# Substitutions in a minibinder against a bacterial protein

The target was a bacterial dinitrogenase iron-molybdenum cofactor biosynthesis domain-containing protein.

Target sequence: MKICVSAMGGSMEARVSERFGRAPYFVIVDSDDMGFVPVLNGAVSMQGGAGPEAVRQAAEHGAKVVLTGELGGNAKTAVEAAGITGVTGVSGAKTVREAVEEFLAKK

Starting binder sequence: SLDDVTFEAEQGLAMINFMKANVKKDPKEVAILSKFEERTKAEGKFSAYREMKDALKAKSPQAAKWLKDMVRIMRRARRSGNLKKFVERFERSQ

Modelled complex:
């Protein structure tokens, strides 16, 4: 399955971004083989609606799970509407790889 | 250093087209990426990493870092024999 991680850089070794809608990047990880693609988050500069637009981008890449620190209320509503599982509370001290591996280990 | 990195034209074009699709709402970034797409086609290889990075950085430091991260990953994937598989993800993530 595809997992979208909000990130401070475009790699598995980048730190998690604790904010979803304003994260500079997303890393879209395929849990079947741990392959990934880095995505530039165009919503970061929006005056409003960054959360829902970030969710739309995650859905466009086929994500079924979002891993992040915090979801704003509008982003939380948007992930629910898109059928995406939002997992919050991920520390910005973790790498993308660590966050994904920990999520999969609990699943 | 990444400044001298090269890739086959097909690999470079897959990266550039993925980037264009991602930033399709930003005409200035699309224009920069199209310039380097045309250059890659004309040269038959991707060899302009430094020039491309500098052009993106003048518009958006985040976009320049995004390019740097992708090129670094592609170079590592090539060294491990996984570049074709990695580049195919760009095509499938559309």
């Amino acid at each position: 399955m595809k997992i979208c991680v909000s990130a401070m850089g475009g790699s598995m070794e980048a730190r998690v971004s604790e904010r979803f809608g304003r994260a500079p990047y997303f890393v879209i990880v395929d849990s079947d083989d741990m392959g990934f693609v880095p995505v530039l988050n165009g919503a970061v500069s929006m005056q409003g609606g960054a959360g829902p637009e970030a969710v739309r981008q995650a859905a466009e890449h086929g994500a079924k799970v979002v891993l992040t620190g915090e979801l704003g209320g509008n982003a939380k509503t948007a992930v629910e509407a898109a059928g995406i599982t939002g997992v919050t509370g991920v520390s910005g001290a973790k790498t993308v790889r660590e966050a994904v591996e920990e999520f999969l280990a609990k699943k | 250093s990444l400044d001298d990195v090269t890739f086959e034209a097909e690999q470079g074009l897959a990266m550039i087209n993925f980037m264009k699709a991602n930033v399709k709402k930003d005409p200035k970034e699309v224009a920069i990426l199209s310039k380097f797409e045309e250059r890659t086609k004309a040269e038959g290889k991707f060899s302009a990493y430094r020039e491309m990075k500098d052009a993106l950085k003048a518009k958006s430091p985040q976009a320049a870092k995004w390019l740097k991260d992708m090129v670094r990953i592609m170079r590592r994937a090539r060294r491990s024999g996984n570049l074709k598989k990695f580049v195919e993800r760009f095509e499938r993530s559309q």

Every gain, loss or lack of change described here, like every structure, was estimated by computation rather than measured.

## Round 1: K24→R

K24→R left computed binding about the same, and the starting design remained the parent. In this binder loop, arginine preserved the lysine's salt bridge with target E60 but also lay near the like charge of target R56. Either base could supply the pairing, with no apparent advantage to the longer one.

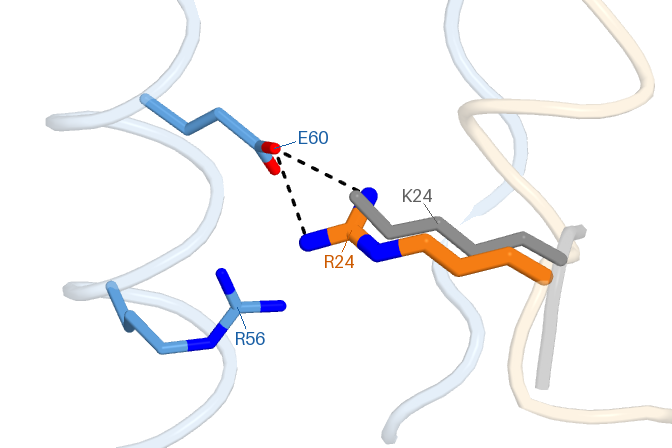
K24→R beside target R56 and E60, with the old side chain gray, the new one orange and target residues blue. Throughout, dashed lines are the polar contacts of just the one model drawn; the text follows the consensus of the predictions, so the two can differ.

## Round 2: F18→V

F18→V was expected to reduce affinity greatly and was discarded. From the binder's first helix, the phenylalanine had rested against target V37, P38 and H61. The valine variant could not be placed reliably on the target, so its contacts were unknown, though a short, branched side chain may have been unable to fill the ring's space.

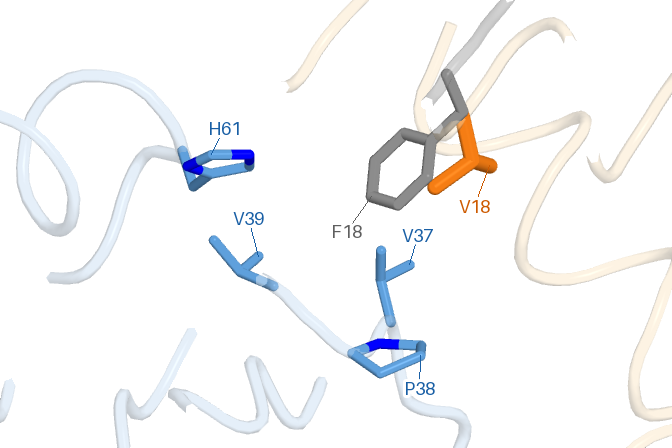
F18→V with target V37, P38, V39 and H61.

## Round 3: F90→L

Computed binding went up with F90→L, and this variant became the parent. Phenylalanine in the binder's fifth helix had leaned on target V37, which leucine only grazed. Meanwhile, target P38 gained contact with binder I73 and lost it with binder F18. The smaller residue may have let the helices settle differently, although the contacts offered no clear explanation.

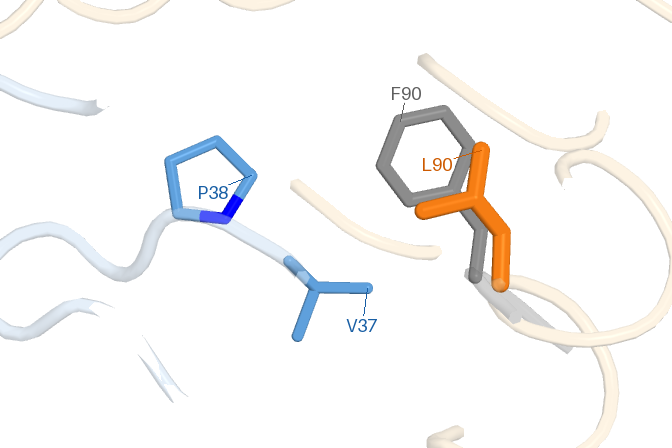
F90→L near target V37 and P38.

## Round 4: F18→Y + N22→S

The predicted effect of F18→Y + N22→S was negative, so the pair was dropped. Tyrosine stayed against target V37 and added a hydrogen bond to the backbone of P38. One helical turn along, serine gave up the asparagine's contact with target V39 and its hydrogen bond to the L40 backbone. That loss plausibly outweighed anything the tyrosine offered.

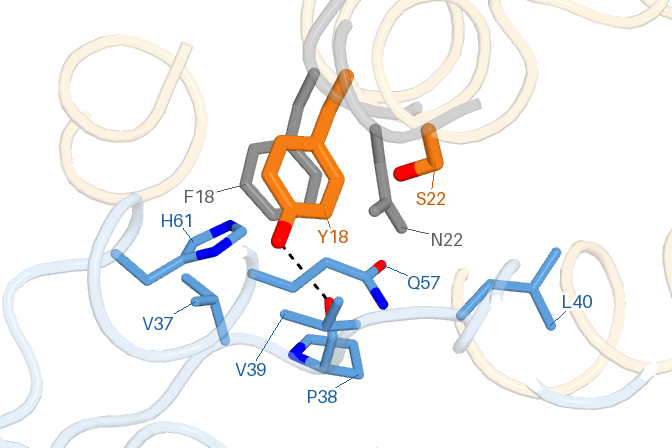
F18→Y + N22→S with target V37 through L40, Q57 and H61.

## Round 5: E29→G + K65→R + I73→T

Together, E29→G + K65→R + I73→T made little difference to predicted affinity, and the parent stood. Glycine removed a second-helix side chain that had scarcely reached target L40. In the fourth helix, arginine still lay against target Y25, while threonine retained target F36 but not P38. Binder W66 also lost contact with target Y25. These losses were apparently tolerated or offset.

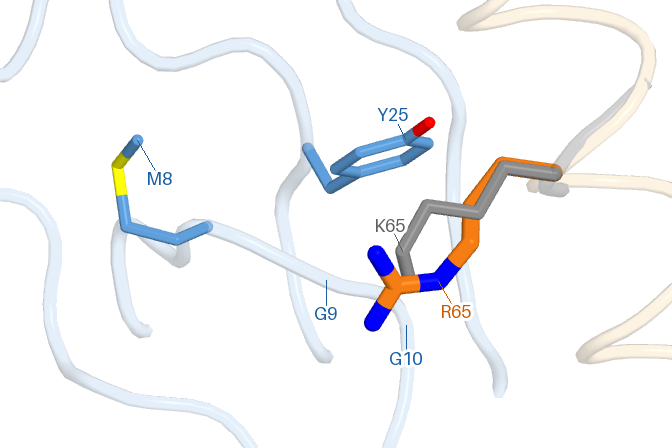
K65→R near target M8, G9, G10 and Y25.

## Round 6: K24→R + Q62→H + R89→N

With K24→R + Q62→H + R89→N, computed binding went down sharply, and none was retained. R89, in the binder's fifth helix, had formed salt bridges with target D30 and D33, which a short, neutral asparagine could not replace. Binder position 62 lost its backbone hydrogen bond to target Y25, whereas R24 still paired with target E60.

Contacts also shifted around binder K65, W66, D69 and F86. Since K24→R alone had been neutral, the other substitutions were the likelier causes.

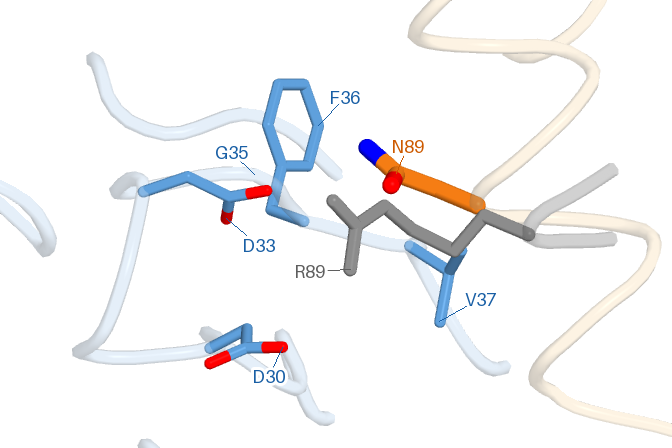
R89→N with target D30, D33, G35, F36 and V37.

## Round 7: F18→Y + E29→R + K65→Q

F18→Y + E29→R + K65→Q was expected to enhance affinity, and all three entered the parent. Tyrosine kept the ring against target V37 and hydrogen-bonded to the backbone of P38, this time with binder N22 intact. Like their predecessors, R29 only brushed target L40 and Q65 lay on target Y25. The added hydroxyl was the most visible explanation, but the charge changes could also have contributed.

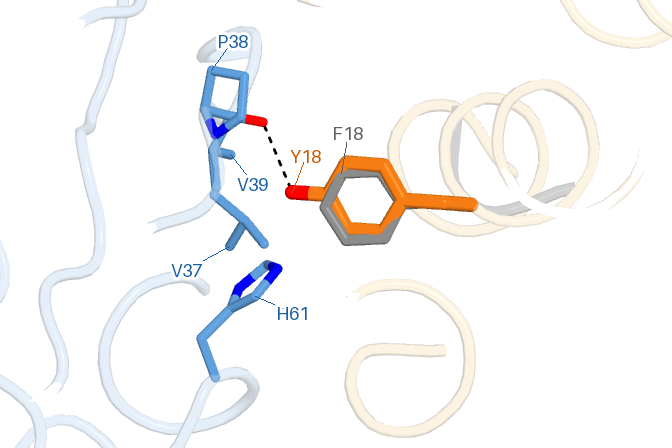
F18→Y beside target V37, P38, V39 and H61.

## Round 8: Y18→N + W66→F + I73→N

The predicted effect of Y18→N + W66→F + I73→N was roughly neutral, leaving the parent in place. N18 hardly reached the target. In the fourth helix, F66 covered target Y25 and P38 through L40 as tryptophan had, but lacked its hydrogen bond to the P38 backbone. The salt bridges from binder K24 and K25 also disappeared.

New hydrogen bonds may have compensated: binder N73 reached the backbone of target G10, and binder Q62 that of target P24.

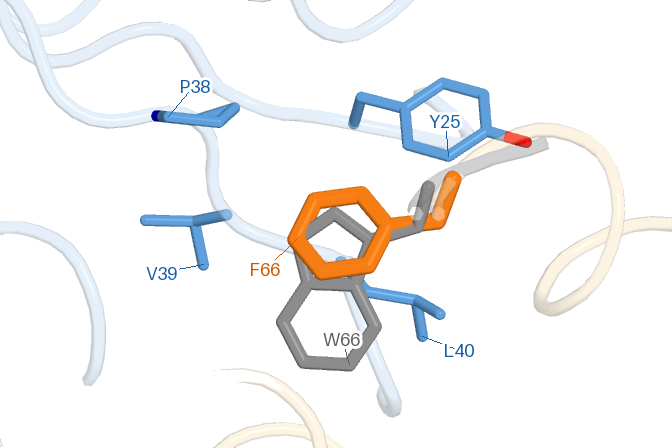
W66→F with target Y25, P38, V39 and L40.

## Round 9: V23→L + K25→G

V23→L + K25→G lowered computed binding and was set aside. Binder position 23 stayed at the fringe of target L40 with either side chain. Glycine removed the loop's salt bridge with target E53, and binder N22 slipped off target V39. Although the lysine had sat near positively charged target R56, its removal may have cost more in attraction and loop rigidity than it relieved in repulsion.

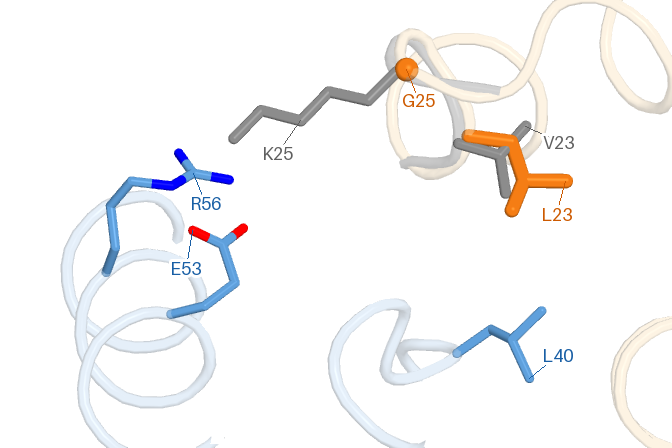
V23→L + K25→G near target L40, E53 and R56.

## Round 10: W66→M

W66→M had a strongly negative predicted effect, so the parent kept its tryptophan. Methionine still met target P38 and L40 but lost Y25, V39 and the hydrogen bond to the P38 backbone. Binder N22 also parted from target V39. This single substitution suggested that a flexible, nonpolar chain was a poor replacement for a broad ring lying across the target's strands.

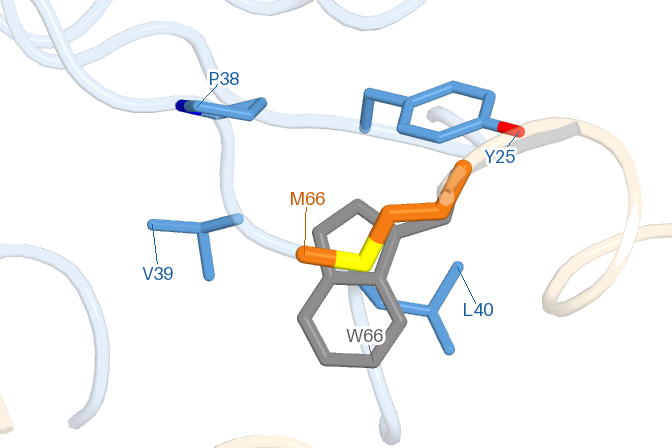
W66→M beside target Y25, P38, V39 and L40.

## Round 11: R29→L + Q62→F

The predicted effect of R29→L + Q62→F was positive, and both were carried forward. In the fourth helix, F62 preserved the hydrogen bond from the binder's backbone to target Y25 and laid its ring against target P24 and Y25. Proline and tyrosine offer good surfaces for an aromatic partner. Binder position 29 still only skimmed target L40, making F62 the likelier contributor, though it was not tested alone.

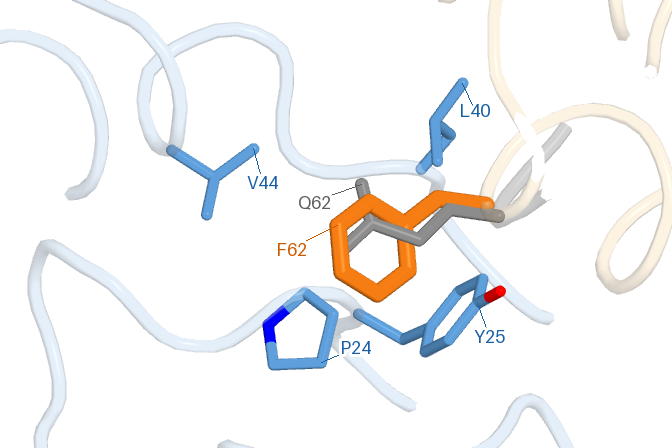
Q62→F with target P24, Y25, L40 and V44.

## Round 12: K24→A + W66→L + R89→K

Computed binding fell steeply with K24→A + W66→L + R89→K, and the variant was rejected. Alanine abolished the salt bridge with target E60. Leucine retained only target P38 from the tryptophan's footprint, without the hydrogen bond. Lysine touched target V37 but, despite its charge, no longer paired with D30 or D33. Binder Y18 also came off target V37. With losses so widespread, no single substitution could be blamed.

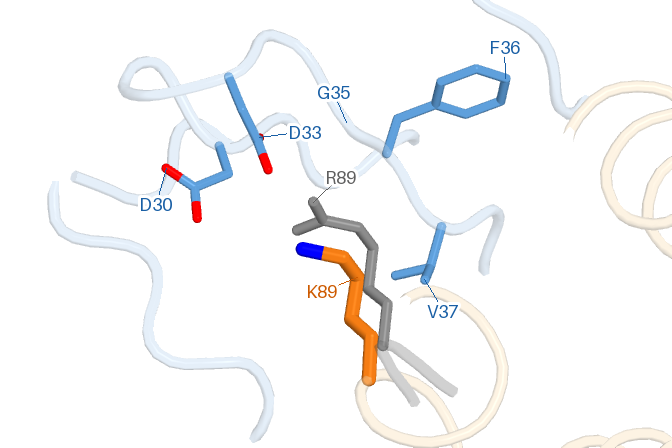
R89→K near target D30, D33, G35, F36 and V37.

## Round 13: F62→V + A63→R + F86→W

F62→V + A63→R + F86→W was expected to reduce affinity substantially and went no further. Valine lost the contacts with target P24 and Y25 and instead met L40, as did the neighboring arginine. In the fifth helix, W86 hydrogen-bonded to the backbone of target F36. This and other new contacts apparently failed to offset those lost at binder positions 62, 22, 25 and 65.

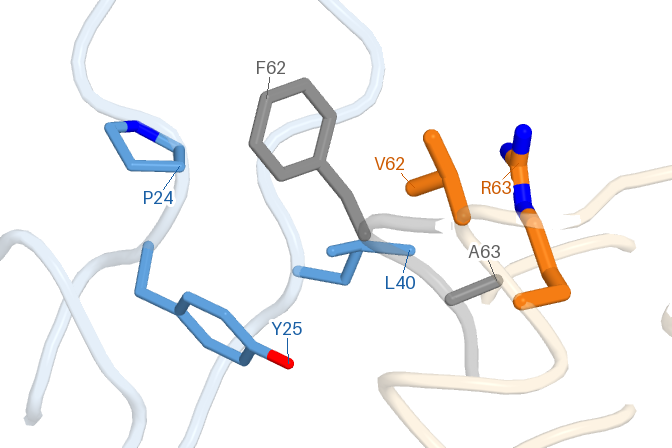
F62→V + A63→R with target P24, Y25 and L40.

## Round 14: K25→Y + F62→L

Predicted affinity held about level with K25→Y + F62→L, and the parent was unchanged. Leucine reproduced the phenylalanine's contacts with target P24 and Y25, suggesting that a sufficiently long nonpolar side chain could serve without a ring. The binder's new loop tyrosine exchanged the salt bridge with target E53 for contact with target G42 and a hydrogen bond to its backbone, a possible compensation that glycine had not provided.

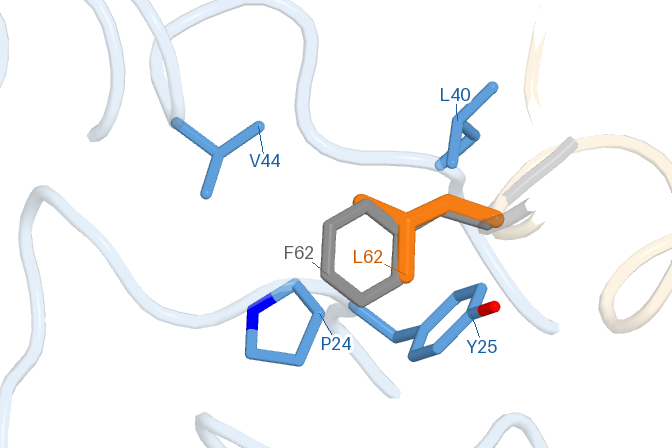
F62→L beside target P24, Y25, L40 and V44.

## Round 15: K24→G + A63→V + D69→T

K24→G + A63→V + D69→T sent computed binding far down and was not kept. Glycine eliminated the salt bridge with target E60. In the fourth helix, D69 had rested on target G10 and hydrogen-bonded to its backbone, whereas T69 met target V39, E60 and H61. Binder position 63 shifted its glancing contact from target L40 to V37. The whole binder had docked differently, so these new contacts could not be read as local improvements.

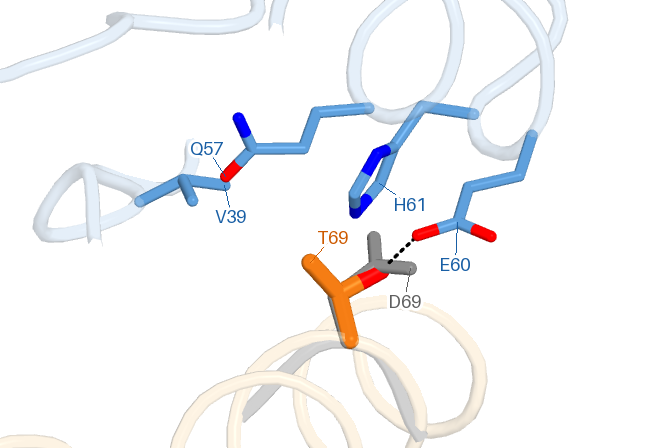
D69→T near target V39, Q57, E60 and H61, with the old binder superimposed on the new pose.

## Round 16: N22→Q + Q65→R + W66→F

For N22→Q + Q65→R + W66→F, the predicted effect was large and negative, and the parent stayed. Q22 maintained the interactions with target V39 and L40, and R65 remained on target Y25. F66 kept the tryptophan's nonpolar contacts but lost its hydrogen bond to the target P38 backbone. That may have mattered, yet W66→F had also been part of a neutral combination in round 8. The contacts did not fully explain the size of the drop.

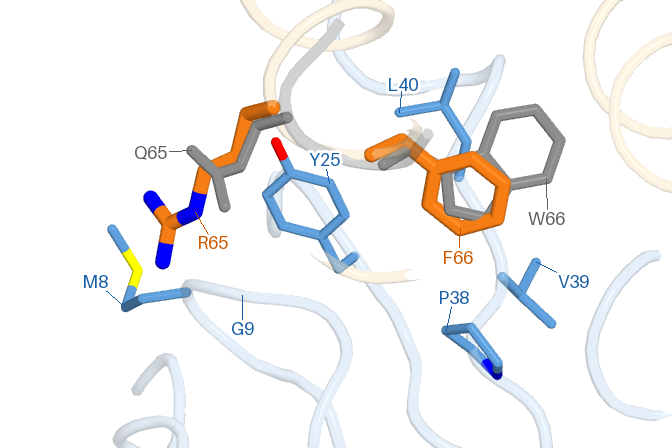
Q65→R + W66→F with target M8, G9, Y25 and P38 through L40.

## Round 17: N22→Q

On its own, N22→Q produced no appreciable change in computed binding and was not adopted. Here glutamine traded the asparagine's contacts with target V39 and L40 for a hydrogen bond to target H61. Unlike serine, the longer amide found another partner. This suggested that the preceding drop had arisen from the other substitutions or from the combination.

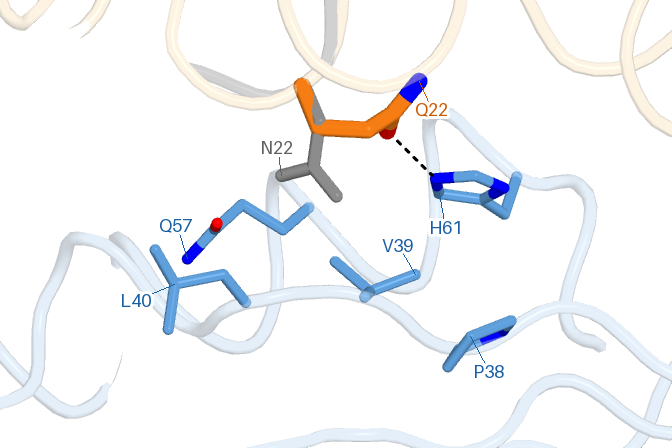
N22→Q near target P38, V39, L40, Q57 and H61.

## Round 18: Y18→F + F62→E

Y18→F + F62→E was expected to reduce affinity, and the parent was retained. Removing the hydroxyl erased the hydrogen bond to the target P38 backbone while leaving the ring on V37. Glutamate preserved the binder's backbone hydrogen bond to target Y25 but lost the nonpolar contacts with P24 and Y25. Either loss, or both, could have been responsible.

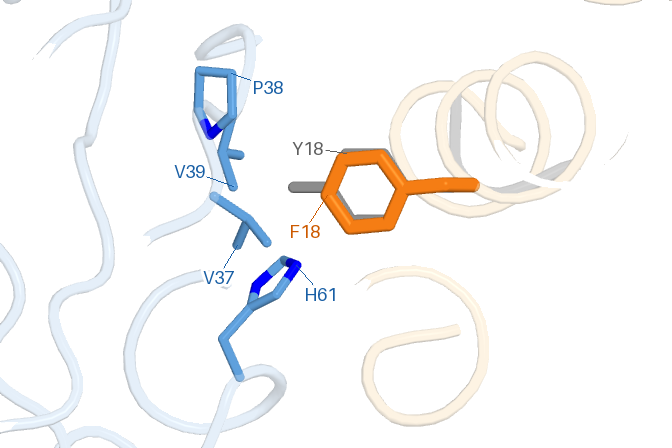
Y18→F with target V37, P38, V39 and H61.

## The final design

The best design was the parent established in round 11. It differed from the start by F18→Y + E29→L + Q62→F + K65→Q + F90→L. Its computed binding was far higher than the starting design's, and its interface was predicted with confidence.

Final binder sequence: SLDDVTFEAEQGLAMINYMKANVKKDPKLVAILSKFEERTKAEGKFSAYREMKDALKAKSPFAAQWLKDMVRIMRRARRSGNLKKFVERLERSQ

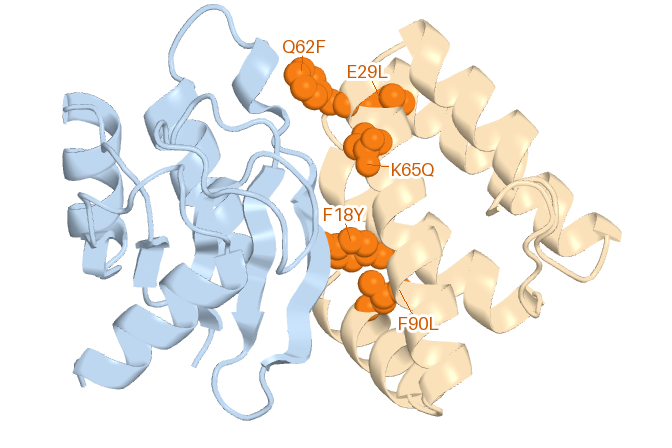
The final complex, with the target pale blue, the binder pale orange and side chains that differ from the start shown as orange spheres.

## What the predictions favored against this target

The predictions favored covering the target's strand from G35 to L40 while hydrogen-bonding to its backbone. Binder W66 was central, combining a broad aromatic surface with a hydrogen-bond donor. Y18 offered similar chemistry, and N22 supplied an amide that reached the target L40 backbone, with glutamine tolerated in its place. Binder M70 and I73 added nonpolar cover, and leucine was preferred to phenylalanine at position 90.

Beside that strand, target P24 and Y25 appeared best matched by phenylalanine or leucine at binder position 62, while binder D69 met the target G10 backbone. Positive charges complemented the acidic edges: binder K24 paired with target E60, K25 with target E53, K85 with target D33, and R89 with target D30 and D33.

The clearest substitutions to avoid were F18→V and W66→M, each of which sharply lowered predicted affinity alone. Combinations argued less directly against serine at binder position 22, glycine or alanine at 24, glycine at 25, valine or glutamate at 62, leucine at 66, threonine at 69, and asparagine or lysine at 89. Where a variant lost a hydrogen bond or salt bridge without a predicted penalty, it had also formed a new hydrogen bond.